User: The target is a bacterial lipid/polyisoprenoid-binding YceI-like domain-containing protein.

Target sequence: MKSFFLVSLFFSFVLGANYKINESKVTYYGNHYLHKWEGSSSNIKGGVSFNKFNGKYQCSLTIPLNTFSSGNANRDSNMLIYCKAFDFPAIQFQSTSISLNQKSIDIEGSIDFAGIRRPLKTTAIINELSDEYFSIEGQFEISLSEFEIKRPSLMFVKIEDNMQIQYLIKGVINE

Starting minibinder: SEEELEKKLEEILQYLREYLKESLKEGRITKEEIKDFLEEVKEAFKENPEEFLKEFERFKKGDEF

Structure prediction before any mutation:
Amino acid sequence: MKSFFLVSLFFSFVLGANYKINESKVTYYGNHYLHKWEGSSSNIKGGVSFNKFNGKYQCSLTIPLNTFSSGNANRDSNMLIYCKAFDFPAIQFQSTSISLNQKSIDIEGSIDFAGIRRPLKTTAIINELSDEYFSIEGQFEISLSEFEIKRPSLMFVKIEDNMQIQYLIKGVINE
Amino acid sequence: SEEELEKKLEEILQYLREYLKESLKEGRITKEEIKDFLEEVKEAFKENPEEFLKEFERFKKGDEF
């Protein structure tokens, strides 16, 4: 009995799972002395796969820029222009490391945005994690100037360069 | 004239202080941040007053980014 339990537990630990993202929300927060705004997308495409050969999870995500809405159509159109969406219509993320802790997930990878690739590190809080389902949330910040994104001005004062991003990502098993 | 431009600048600064009163009251901005912003406004106005005044009139009409 004890031997079969240990073998079963070990075998389950080695067999990871693939997940498809089925619900998401990514929110950006813009700041200026005179005005604050936010925009969000619920259209993250991609998933999480388990690589049997190295025993590691990999994550690949795509967010089309034209799926962000701030509630202001002129602002959304201007965002597409500033982010060079005609040439680079989507944000791409590829993980290089995913490490699970008891209540959190440390995620490292690269983000392609507006034609520039930059490293990204974020720690997500685990809301739920099972063989069939996950829900995680977290936040990180980006620098618009590091992506060579033109920062619009109001009263000749530019918007804040550092922009907070919040995310909620839910996935289901994808055999 | 220089005197007219200085009067316009003071009107702009007062307008912006009033605009920011609720944000200050609600803690969304600090007094130091208002001071920093108004100094940037002063510098921008002095560099090109005519272009600044056009921008200010668009701002008062509710133009946003």

Reply: Every structure and outcome here is predicted, and none comes from measurement.

User: If the starting binder, our template, acquires E51R and E55F, which way does binding move?

Reply: Downward, by prediction. In helix 3, E51 grazes target F156, while E55 lies against target M155 and F156. The mutant has no reliable pose, so its contacts cannot explain the decline.

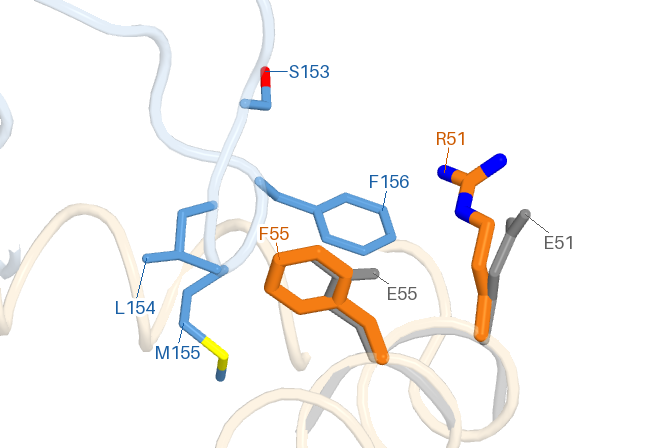
E55F and E51R overlaid on the template's pose near S153 to F156, with old side chains gray, new ones orange and target residues blue. Only one of the repeated predictions is pictured each time, with dashes for its possible hydrogen bonds; only those that persist from model to model count as bonds in the text.

User: Is the target bound less tightly after E51M, F59I and F65L?

Reply: Yes, less tightly in the model. F59 in helix 3 meets target L34, L154 and M155, and the terminal F65 nestles among target H32, W37, P152, S153, L154 and I159. Leucine may fill that site poorly, but the placement is uncertain and the swaps are inseparable.

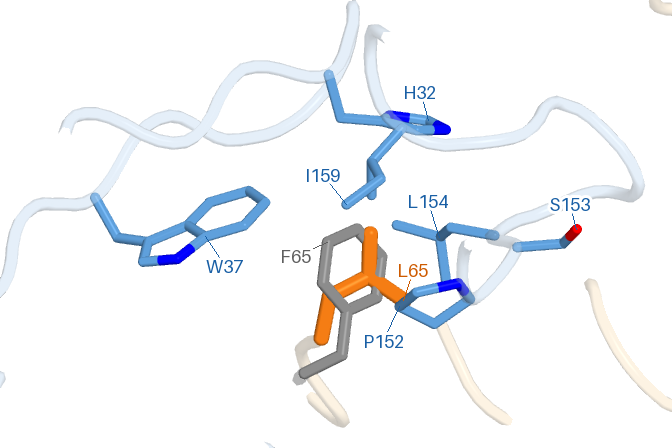
F65L beside target H32, W37, P152, L154 and I159.

User: Does the mutant with R28E and F37V outperform the template?

Reply: No, it is predicted to underperform. Loop residue R28 brushes target K36, and F37 in helix 2 spans target Y33, L34 and V157. Valine probably lacks that reach, though no dependable pose confirms it.

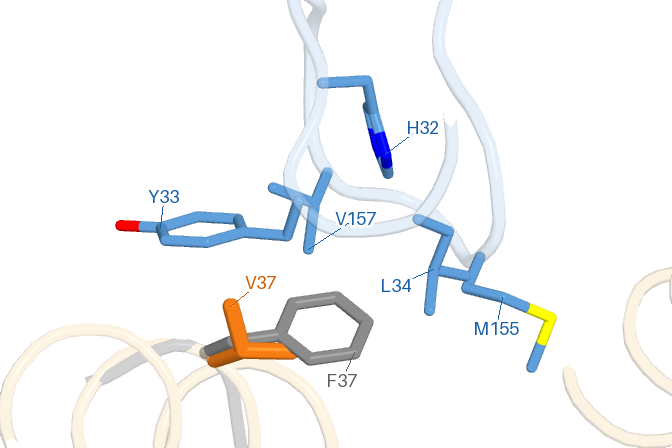
F37V overlaid on the template's pose near target Y33, L34 and V157.

User: Would skipping the mutant with L20F, E55W and D63S mean missing a better binder?

Reply: No, computed binding declines. L20 in helix 1 rests on target L34, E55 on target M155 and F156, and loop residue D63 skims target L154. The larger rings might crowd the interface, but the new pose is too uncertain to tell.

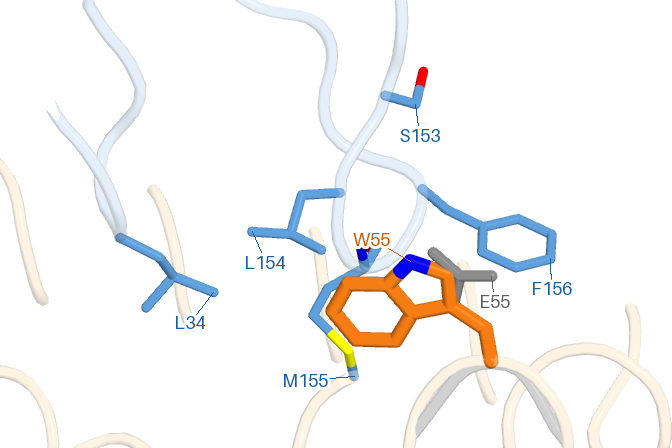
E55W overlaid on the template's pose near target L154, M155 and F156.

User: Weaker or stronger with L20N and E40D?

Reply: Weaker, by prediction. Polar asparagine replaces a nonpolar partner of target L34, and aspartate shortens the helix 2 side chain touching target V157. Either could hurt, and again the model cannot place the binder firmly.

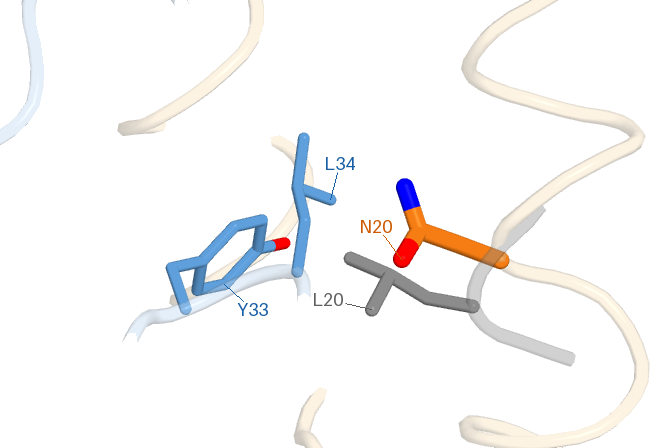
L20N beside target Y33 and L34.

User: Where does binding go with F59L and E64Y?

Reply: Upward, the model suggests, and this becomes the template. L59 keeps the contacts with target L34, L154 and M155. In the tail, Y64 trades a salt bridge to target R75 for packing against target H35 and L154.

Elsewhere, binder L16 reaches target M155, S23 hydrogen-bonds to the backbone of target Y33, and E26 pairs with target K36, while E40 leaves target V157. The binder may be settling more snugly, though neither swap can take sole credit.

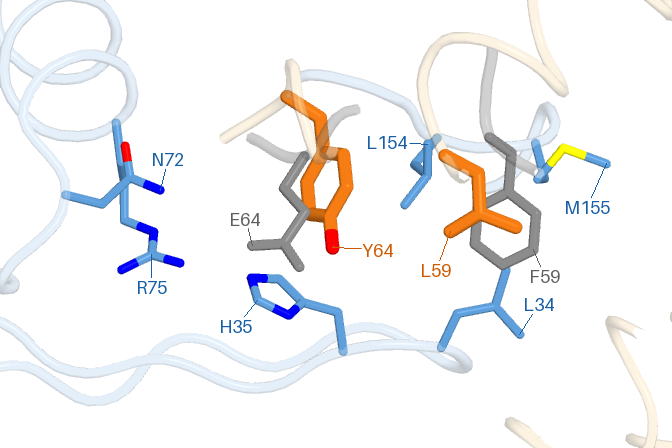
F59L and E64Y among target L34, H35, R75, L154 and M155.

User: Do V41I and F52V loosen the hold?

Reply: No, they are predicted to tighten it, and both enter the template. V41 in helix 2 has no lasting target contact, whereas the longer I41 reaches target M155 and F156. In helix 3, V52 keeps target F156 but gives up M155, so the pair may share this nonpolar patch better. Binder L20, E51 and R58 gain contacts with target Y33, F156 and L154 respectively, while binder F56 loses target M155.

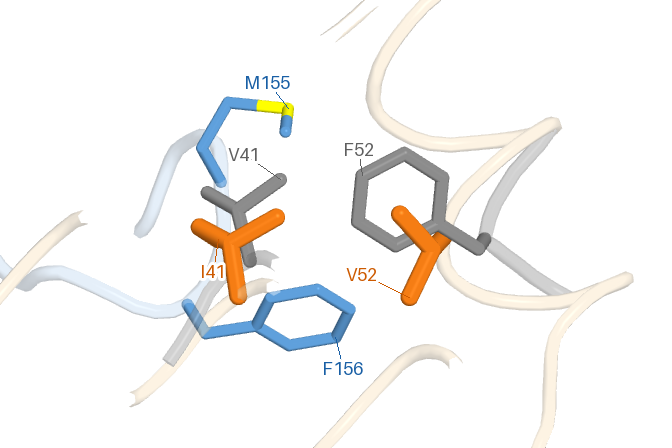
F52V and V41I beside target M155 and F156.

User: Is it fair to say that the mutant with E51D and F65M beats the template?

Reply: No, it falls short in the prediction. The shorter D51 only grazes target F156, where E51 now packs. M65 retains most of the ring's neighbors but loses target S153 and a backbone hydrogen bond to target H35. A flexible chain may fit there less well than a flat ring.

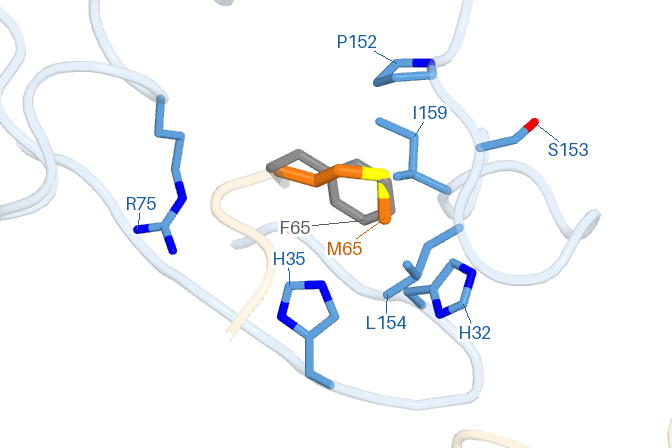
F65M among target H32, H35, P152, S153, L154 and I159.

User: I'm tempted to drop the mutant with Y19M and Y64R. Would I miss a better binder?

Reply: No, expected binding is about the same, so the template stays. In helix 1, M19 still covers target L34. R64 leaves target H35 and L154 and just brushes target N78. Binder L59 gains target M155 as I41 loses it, and F65 loses its hydrogen bond. The even result suggests that neither tyrosine is essential.

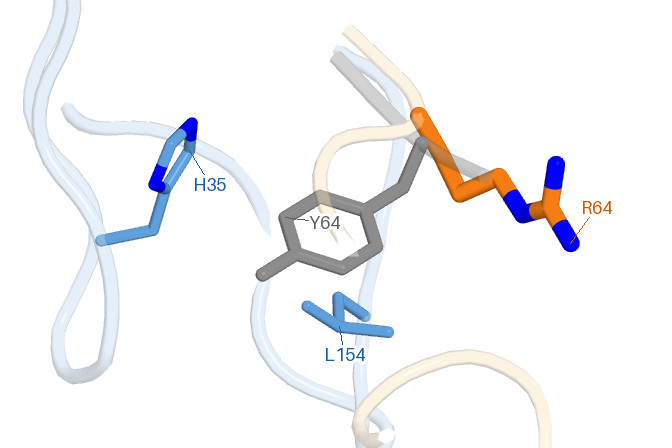
Y64R near target H35 and L154.

User: Stronger or weaker with E55K and F65H?

Reply: Much weaker, by prediction, with no trustworthy pose. In the template, E55 accepts a hydrogen bond from the backbone of target M155, which lysine's side chain cannot do. Histidine also puts a more polar ring into the largely nonpolar site of F65. Both could contribute.

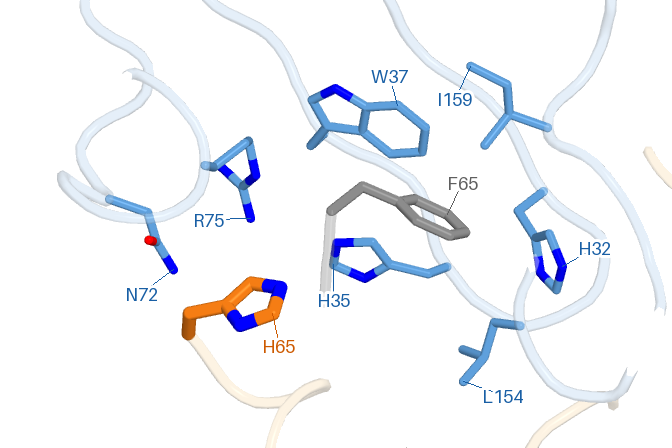
F65H overlaid on the template's pose near target H32, H35, W37, L154 and I159.

User: Which way do I41M and E55A move binding?

Reply: Sharply downward in the model. Both positions still touch target M155 and F156, but A55 cannot make the hydrogen bond to M155. Binder R58 also loses target L154, while F56 regains target M155. The missing bond is a plausible cause, although I41M may share the blame.

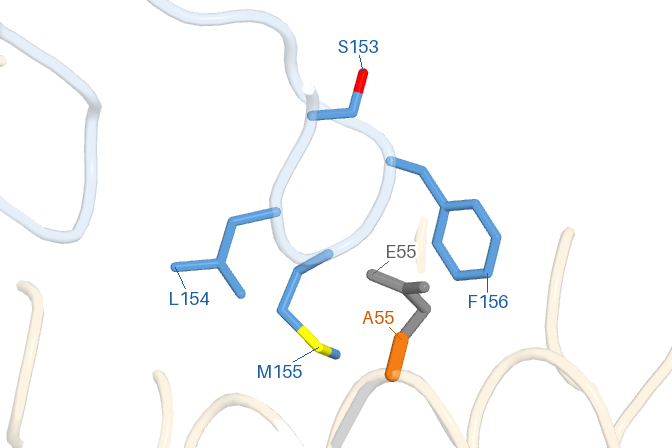
E55A beside target S153, L154, M155 and F156.

User: Is the target held less tightly after Y19K?

Reply: No, more tightly by prediction, and K19 joins the template. Tyrosine lies against target L34, whereas lysine hardly reaches it. The gain belongs to this single swap, but the contacts do not explain it.

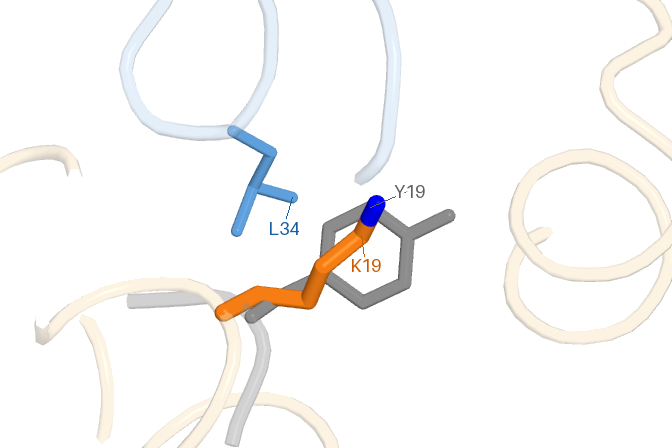
Y19K near target L34.

User: Does the mutant with E40M, A44K and E51A do better than the template?

Reply: Yes, it is predicted to, and all three carry forward. From helix 2, M40 and K44 both settle on target F156, which E40 misses and A44 only skims. A51 largely withdraws from that ring, and binder L16 picks up target M155 again. Methionine and lysine's hydrocarbon stem probably help cover F156, though no swap is tested alone.

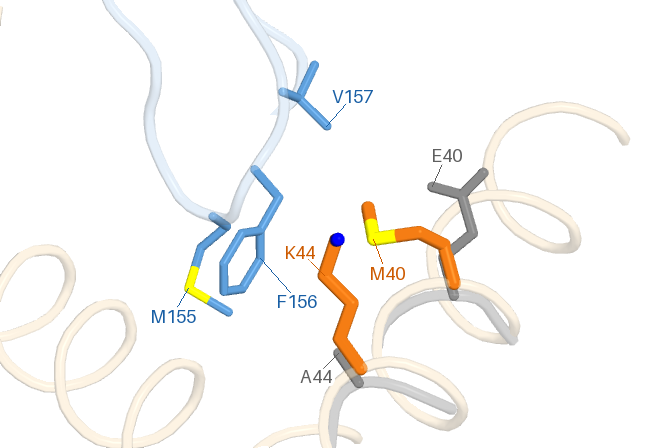
E40M and A44K near target M155, F156 and V157.

User: Would leaving out R28L cost me a better binder?

Reply: No, computed binding is level, so R28 stays. Arginine touches target N31 and K36 and hydrogen-bonds to the backbone of target H32, but puts its positive charge near that of K36. Leucine removes both bond and repulsion and adds target H35, while binder L20 loses target Y33 and F65 loses its packing on target H35. These effects may cancel.

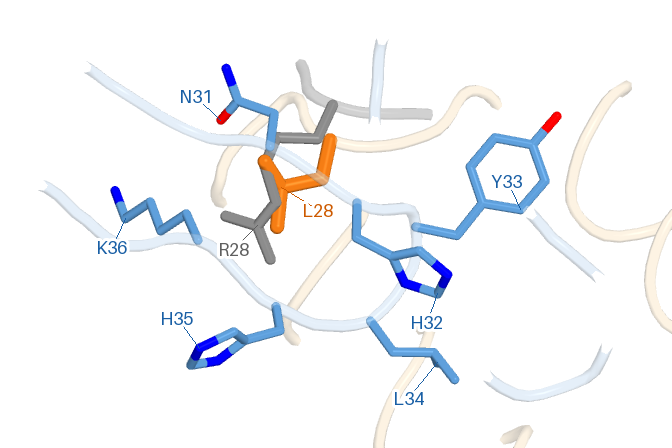
R28L beside target N31, H32, H35 and K36.

User: Weaker or stronger with F37V and Y64Q?

Reply: Weaker, the model says. F37 bridges target Y33, L34, M155 and V157, but valine keeps only Y33. Q64 trades target H35 and L154 for a backbone hydrogen bond to target N78. Binder D63 gains hydrogen bonds to target N74, and L59 reaches target M155. Since the mutant containing Y64R tolerates losing the tyrosine, F37V is the likelier cause.

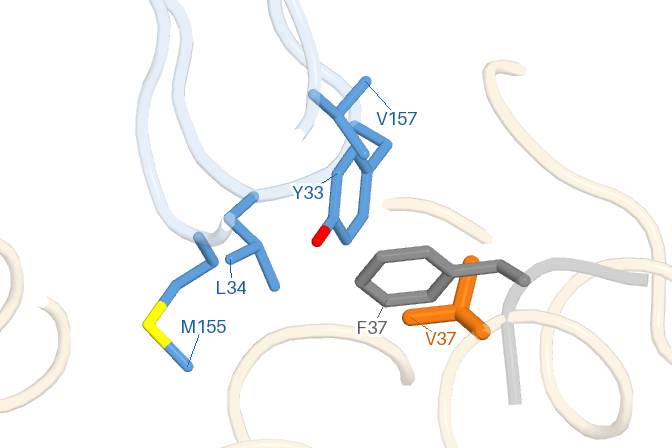
F37V beside target Y33, L34, M155 and V157.

User: Where does binding go with A51Y and F56W?

Reply: Probably nowhere; the prediction is flat and the template stays. Y51 packs against target F156 more than alanine does, while W56, like F56, only brushes target M155. Binder L16 loses target M155 and F65 loses its packing on target H35, perhaps offsetting the gain.

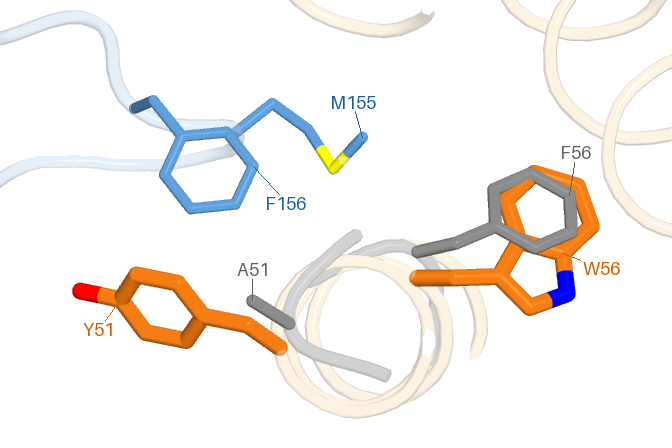
A51Y and F56W near target M155 and F156.

User: Which design is best overall?

Reply: The one carrying Y19K, E40M, V41I, A44K, E51A, F52V, F59L and E64Y. It is predicted to bind far better than the start, with a confidently modelled interface.

Final sequence: SEEELEKKLEEILQYLREKLKESLKEGRITKEEIKDFLEMIKEKFKENPEAVLKEFERLKKGDYF

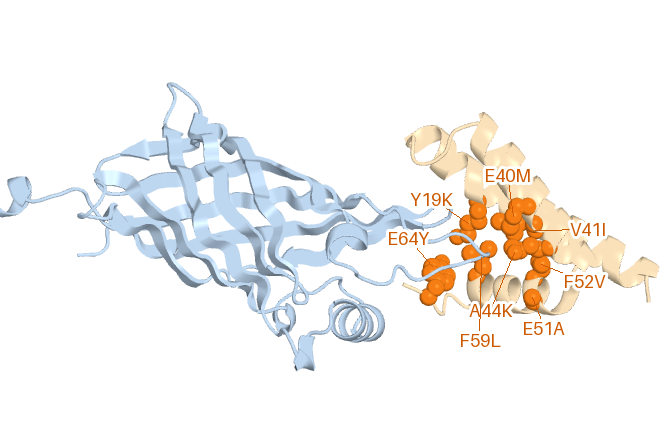
The final complex, with the target pale blue, the binder pale orange and side chains that differ from the start as orange spheres.

User: What does this target want from a binder?

Reply: The predictions favor nonpolar cover for two target loops, Y33 to L34 and P152 to I159. Binder L16, L20 and L59 meet target L34, and the aromatic F37 bridges both loops. M40, I41, the stem of K44 and the compact V52 surround target F156, while the ring of F65 fills the site by target H32 and W37.

Polar contacts complete the favored interface: glutamate at binder position 55 bonds to the backbone of target M155, S23 and R58 bond to the backbones of target Y33 and S153, and E26 pairs with target K36. Lysine is preferred to tyrosine at binder position 19, and positions 28, 51, 56 and 64 tolerate some variety.

The predictions argue against replacing L20, F37, E55 or F65. Every mutant that does so fares worse, although each also carries another swap.